Student: The target is a shikimate kinase from Gammaproteobacteria: MNTLDATRSTKTAAITLIGMAGAGKSTIGVLLAKRLVKRFVDTDLVIQETEQRSLQDILNRDGYLELRAVEARVLQCVDPAGAVVATGGSAVYSVTAMAHLSSATKVVYLKVPLAEVIRRIGDYSGRGIAKPPEQSLEDTFKERQRKYERWADLTVDATRPVETVVNEICTWLKQQTRP

The starting design is a 64-residue minibinder: QDFFDDLSGAQRMAIVEYLVNLFREYLTEGQRDEFLASANPANLDEDAFEDVVRRMAKVVRAAR

In silico complex, binder last:
Amino acid sequence: MNTLDATRSTKTAAITLIGMAGAGKSTIGVLLAKRLVKRFVDTDLVIQETEQRSLQDILNRDGYLELRAVEARVLQCVDPAGAVVATGGSAVYSVTAMAHLSSATKVVYLKVPLAEVIRRIGDYSGRGIAKPPEQSLEDTFKERQRKYERWADLTVDATRPVETVVNEICTWLKQQTRP
Amino acid sequence: QDFFDDLSGAQRMAIVEYLVNLFREYLTEGQRDEFLASANPANLDEDAFEDVVRRMAKVVRAAR
Repeated sequence: MNTLDATRSTKTAAITLIGMAGAGKSTIGVLLAKRLVKRFVDTDLVIQETEQRSLQDILNRDGYLELRAVEARVLQCVDPAGAVVATGGSAVYSVTAMAHLSSATKVVYLKVPLAEVIRRIGDYSGRGIAKPPEQSLEDTFKERQRKYERWADLTVDATRPVETVVNEICTWLKQQTRP
Repeated sequence: QDFFDDLSGAQRMAIVEYLVNLFREYLTEGQRDEFLASANPANLDEDAFEDVVRRMAKVVRAAR
């Protein structure tokens, strides 16, 4: 048992999930937060609540750079301590937002190959994917994968059953905090 | 606002300076000096910049 103070015992469970749309960030995030007895924050929902618009509406009306800017502002206002935070797929484009999250949480990349992303999301026109309209999903995937892997403290194969992914993350967290 | 793919070296250095100040209560003076020195605009490409920021965030995380 660590005898320093209570804040040390709680900060080892704080997690930020990153990855492409369709990687399962919200599903894994809810189950993980339940398992760890932590708050769950879905930043896409926070953006929509704050803006009183869907992500797709922001994208359609204001463009992908404004959606990314709104996301960056919202992410920096979220208190990540003691939480499981599920981020949007474009969170990694903001260094200041990622610094904020990574300074208080461990970052877990839910990795899914491009073919599986396409299969899971199908018609992505309603998903609020903040990319240049002319950029293919494939090129977006390649660009983002490099950023996800760089920021991740742990990369997990999210093509596996949800329970398996949650168990792996929990096991890894125990290893990070062992006395 | 910061977007990695559009930043100049000067803009990246400015962001590093901003973050060092933002996190100053979690960084020693030596750590702040080290991060500022490693963010030389002449050779602060995207990978080096992201690495400086990522390393700083981890130092702050350990200090909290």

Where do they meet?

Tutor: All structures and outcomes here are computed, with nothing measured in an assay. The binder's first and third helices lie against a mostly helical target surface. It includes Val95, Ala99 and Ser103, with the charged Lys147, Arg150 and Asp153 alongside.

Student: Does A62E lose or gain predicted affinity?

Tutor: Neither, so the baseline stays. In the binder's third helix, Ala62 only grazes target Lys11, and glutamate only grazes target Lys106, forming no salt bridge.

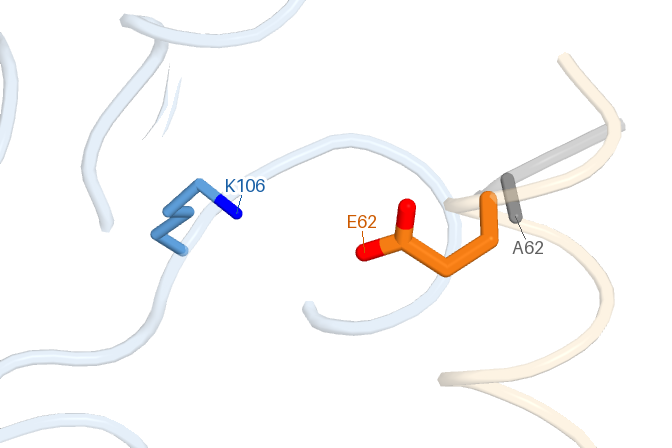
A62E near target Lys106, with the old side chain gray, the new one orange and target residues blue. Throughout, dashed lines are the polar contacts of just the one model drawn; the discussion ignores those that don't recur across predictions.

Student: Does F4I+L19R+E46Q favour or disfavour binding?

Tutor: It strongly disfavours predicted binding and is dropped. Binder Phe4 rests on target Tyr93 and Val95, while isoleucine finds no steady partner. Binder Leu19 packs against target Ala99, which arginine merely brushes. Binder Glu46 pairs with target Lys147, a salt bridge that neutral glutamine cannot make. The pose also shifts, and no single mutation can be blamed.

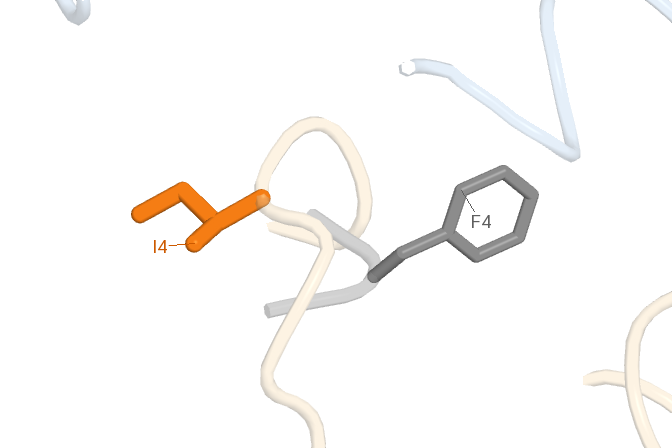
F4I, with the old binder laid onto the new pose and no target residue close enough to draw.

Student: Is binding worse or better with E50D?

Tutor: Worse, the model says, so Glu50 stays. At this position in the binder's third helix, both acids pack against target Arg150 and form a salt bridge with it, so the contacts don't explain the loss. Aspartate's shorter reach or lower helix propensity may matter.

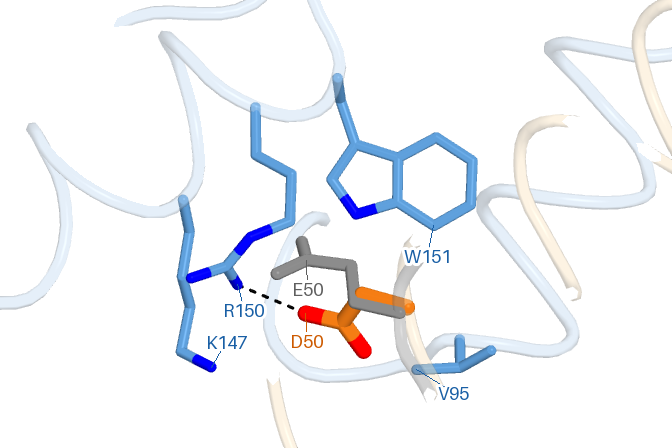
E50D with target Val95, Lys147, Arg150 and Trp151.

Student: Evaluate Q1I: better binder, worse binder, or equivalent?

Tutor: Equivalent in the prediction, and not kept. Neither glutamine nor isoleucine at the binder's tip holds a steady target contact.

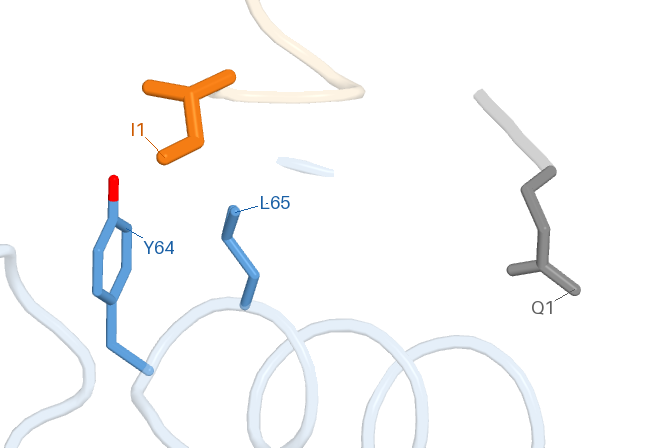
Q1I near target Tyr64 and Leu65, with the old binder laid onto the new pose.

Student: Does F4L alone lose or gain affinity?

Tutor: It gains predicted affinity and becomes the baseline. Leucine in the binder's opening loop gives up the ring's packing on target Tyr93 and Val95 and makes no lasting contact. Binder Arg54 gains a hydrogen bond to the backbone of target Arg150, but that also appears with E50D and Q1I, so the improvement has no clear explanation.

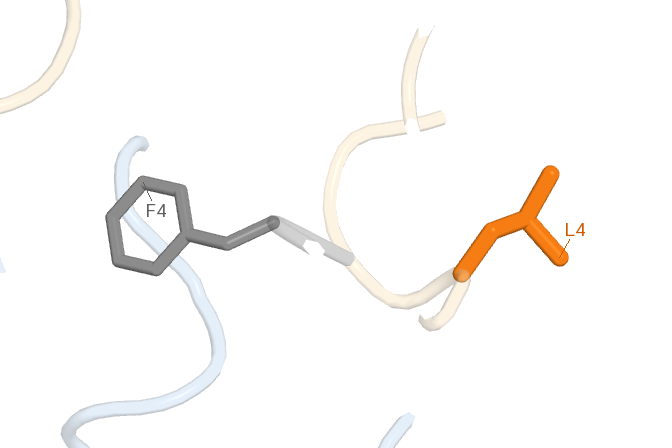
F4L, with the old binder laid onto the new pose and no target residue close enough to draw.

Student: Comment on whether F23L favours or disfavours binding.

Tutor: It is predicted to disfavour binding heavily, so we keep Phe23. From the binder's first helix, that ring lies on target Ala99 and Ser103. Leucine is hydrophobic too, but holds neither contact. Such small target residues probably need a large partner to reach them.

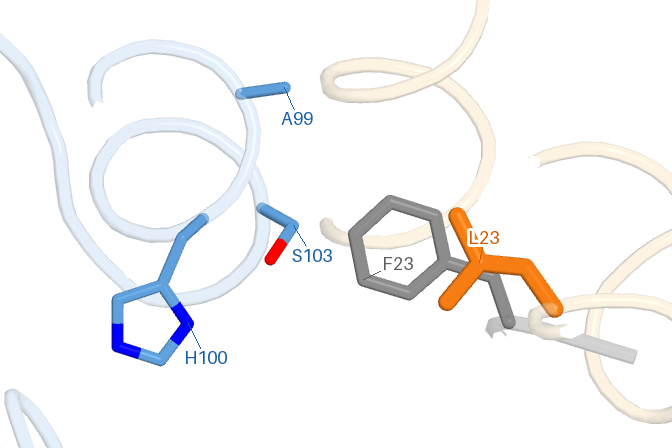
F23L with target Ala99, His100 and Ser103.

Student: Is binding worse or better with D47W?

Tutor: Worse in the model, and it is discarded. In the baseline's third helix, Asp47 forms a salt bridge with target Arg146, and both packs against and makes a backbone hydrogen bond to target Arg150. Tryptophan retains only the packing. Bulk seems a poor substitute for negative charge beside these arginines.

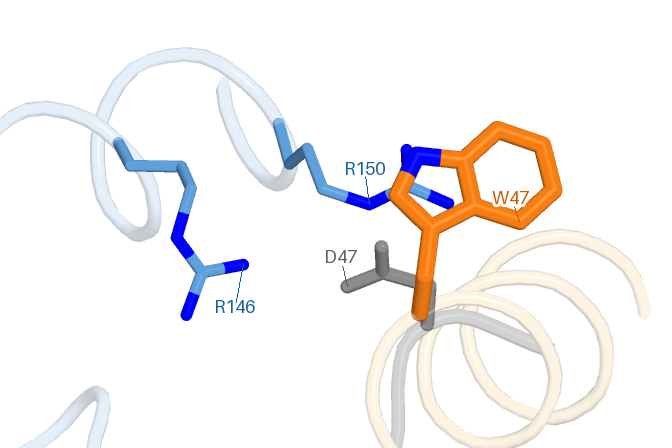
D47W with target Arg146 and Arg150.

Student: How does F3W compare with the baseline?

Tutor: It is a worse predicted binder, so Phe3 stays. That loop residue touches target Ala69, whereas the larger tryptophan settles nowhere on the target. Neighbouring binder Asp2 also loses hydrogen bonds to target Ser94 and Thr96, though that happens with distant mutations too.

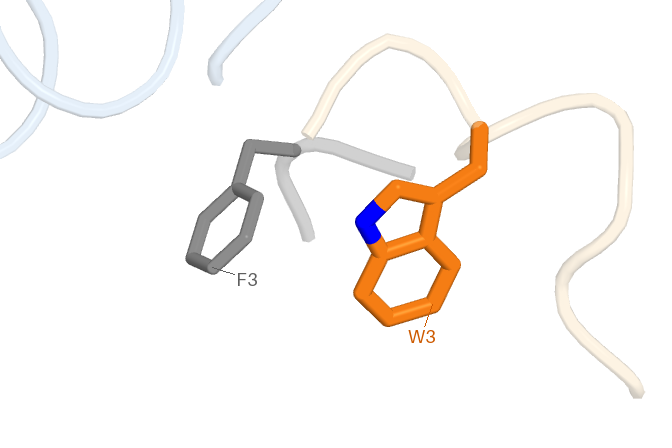
F3W, with the old binder laid onto the new pose and no target residue close enough to draw.

Student: Does F23W lose or gain affinity?

Tutor: It loses predicted affinity, though less than F23L, and is set aside. Like phenylalanine, tryptophan covers target Ala99 and Ser103, so the local contacts don't account for the loss. Its larger ring may fit less comfortably.

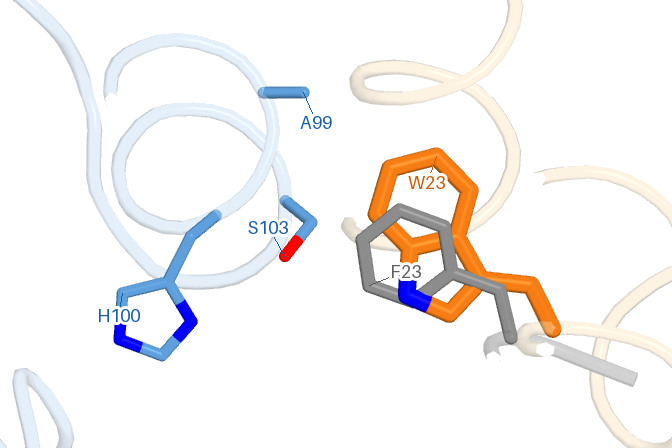
F23W with target Ala99, His100 and Ser103.

Student: Does F23T favour or disfavour binding?

Tutor: It sharply disfavours computed binding, leaving the baseline unchanged. Small, polar threonine loses the ring's hold on target Ala99 and Ser103, and binder Leu19 comes off Ala99 too. That fits the idea that this position needs reach.

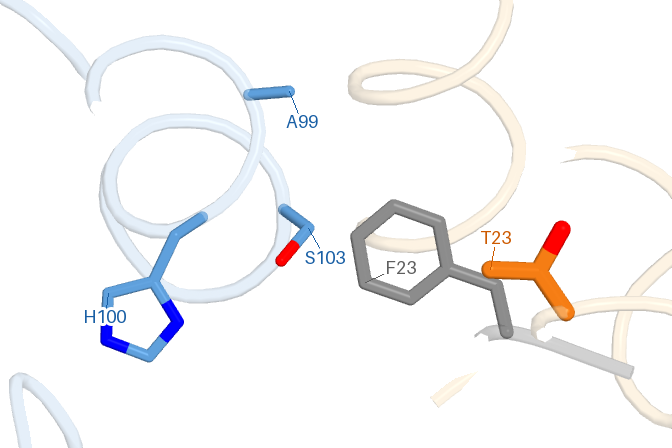
F23T with target Ala99, His100 and Ser103.

Student: Is binding worse or better with L22K?

Tutor: Better, by prediction, and it joins F4L in the baseline. Leu22, in the binder's first helix, has no stable target contact, while lysine just reaches target His100. A long polar side chain may suit this edge of the interface, although so light a touch is thin evidence.

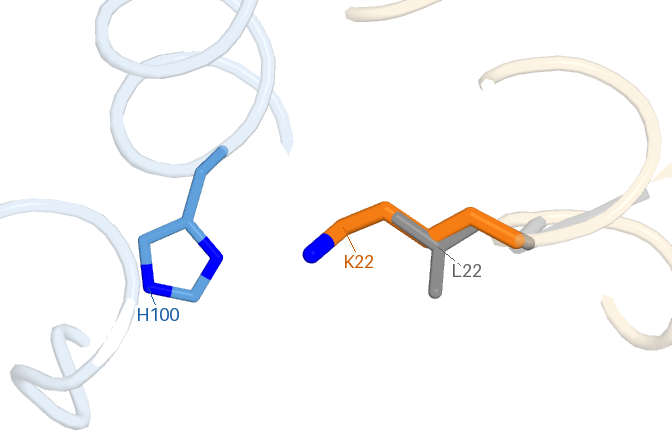
L22K with target His100.

Student: Evaluate D6L: better, worse, or equivalent?

Tutor: The model rates it equivalent, so the baseline stands. Asp6 in the binder's opening loop has no steady partner, and leucine only skims target Leu65, probably burying little surface.

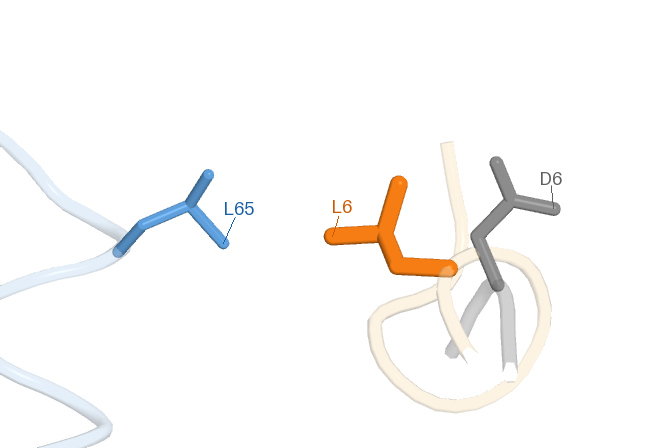
D6L with target Leu65.

Student: What does F23Y do to affinity?

Tutor: Predicted affinity falls, so Phe23 remains. Tyrosine keeps the contact with target Ser103 but loses Ala99. Its added hydroxyl may nudge the ring out of place.

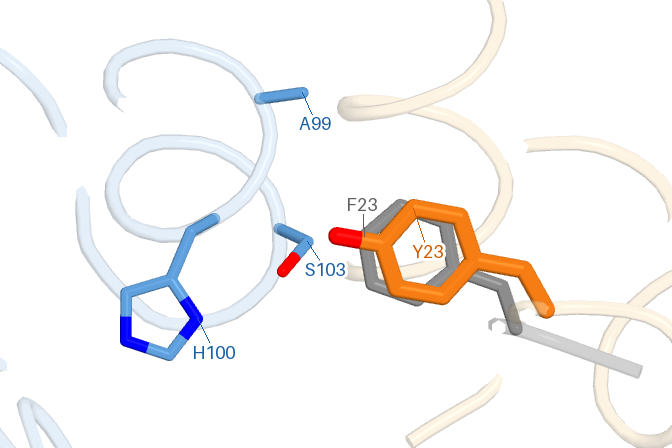
F23Y with target Ala99, His100 and Ser103.

Student: Comment on whether D5G+D6L+N40R favours or disfavours binding.

Tutor: It favours predicted binding, and all three enter the baseline. Glycine removes binder Asp5's salt bridge with target Arg68. Position 6, and position 40 in the binder's second helix, have no steady target contact before or after.

Elsewhere, binder Ile15 now packs on target Val95, and binder Arg64 hydrogen-bonds to the backbone of target Ser103, while binder Asp47 and Glu50 lose salt bridges to target Arg150. The binder may be settling differently. D6L alone makes little difference, but we can't tell which mutation or combination earns the gain.

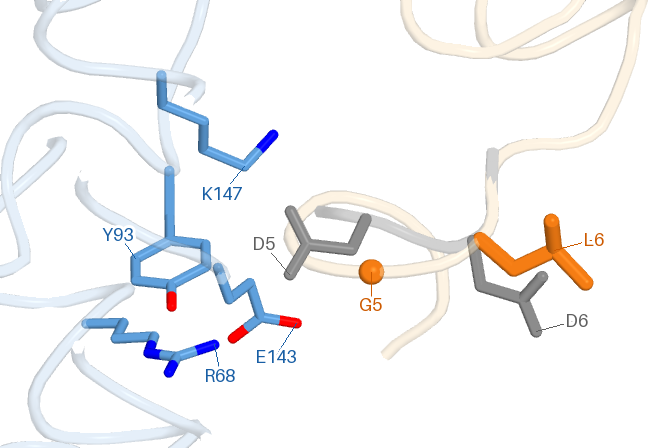
D5G and D6L with target Arg68, Tyr93, Glu143 and Lys147.

Student: Is binding worse or better with D51E?

Tutor: About unchanged in the model, so Asp51 stays. Either acid, in the binder's third helix, forms a salt bridge with target Arg150. Binder Asp47 and Glu50 regain their bridges to that arginine, while binder Asp47 and Arg54 lose hydrogen bonds to it, perhaps an even trade.

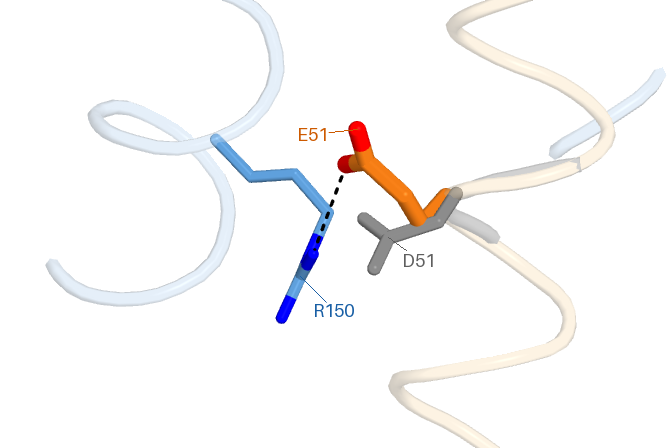
D51E with target Arg150.

Student: Which design is best overall?

Tutor: The one carrying F4L+D5G+D6L+L22K+N40R, predicted to bind far better than the start, with a confidently modelled interface: QDFLGLLSGAQRMAIVEYLVNKFREYLTEGQRDEFLASARPANLDEDAFEDVVRRMAKVVRAAR

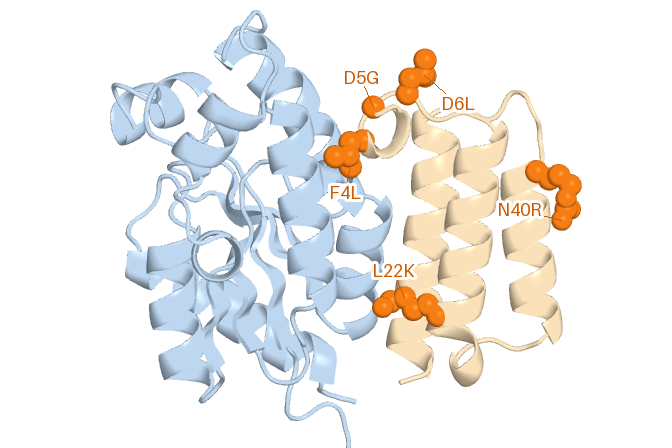
The final complex, with the target pale blue, the binder pale orange and side chains that differ from the start as orange spheres.

Student: What does this target want from a binder?

Tutor: The predictions favour hydrophobic cover over target Val95, Thr96, Ala99 and Ser103, supplied by binder Ile15, Tyr18, Leu19, Phe23, Phe49, Val53, Ala57 and Val60. Most of these are untested individually, but at position 23 phenylalanine beats every replacement tried. Beside it, lysine is preferred to leucine at 22, and in the final model it hydrogen-bonds to target His100.

They also favour acids facing the target's basic patch: binder Glu46 and Glu50 at Lys147, Asp47 at Arg146, and either acid at 51 for Arg150. Binder Arg54 rests on target Arg150 and Trp151, while binder Lys58 and Arg61 pair with target Asp153. The opening loop has no steady contact in the final model, yet it matters, with leucine preferred to phenylalanine at 4.

On these predictions, avoid shortening Glu50, putting tryptophan at 3 or 47, and above all trading Phe23 for a smaller, non-aromatic side chain.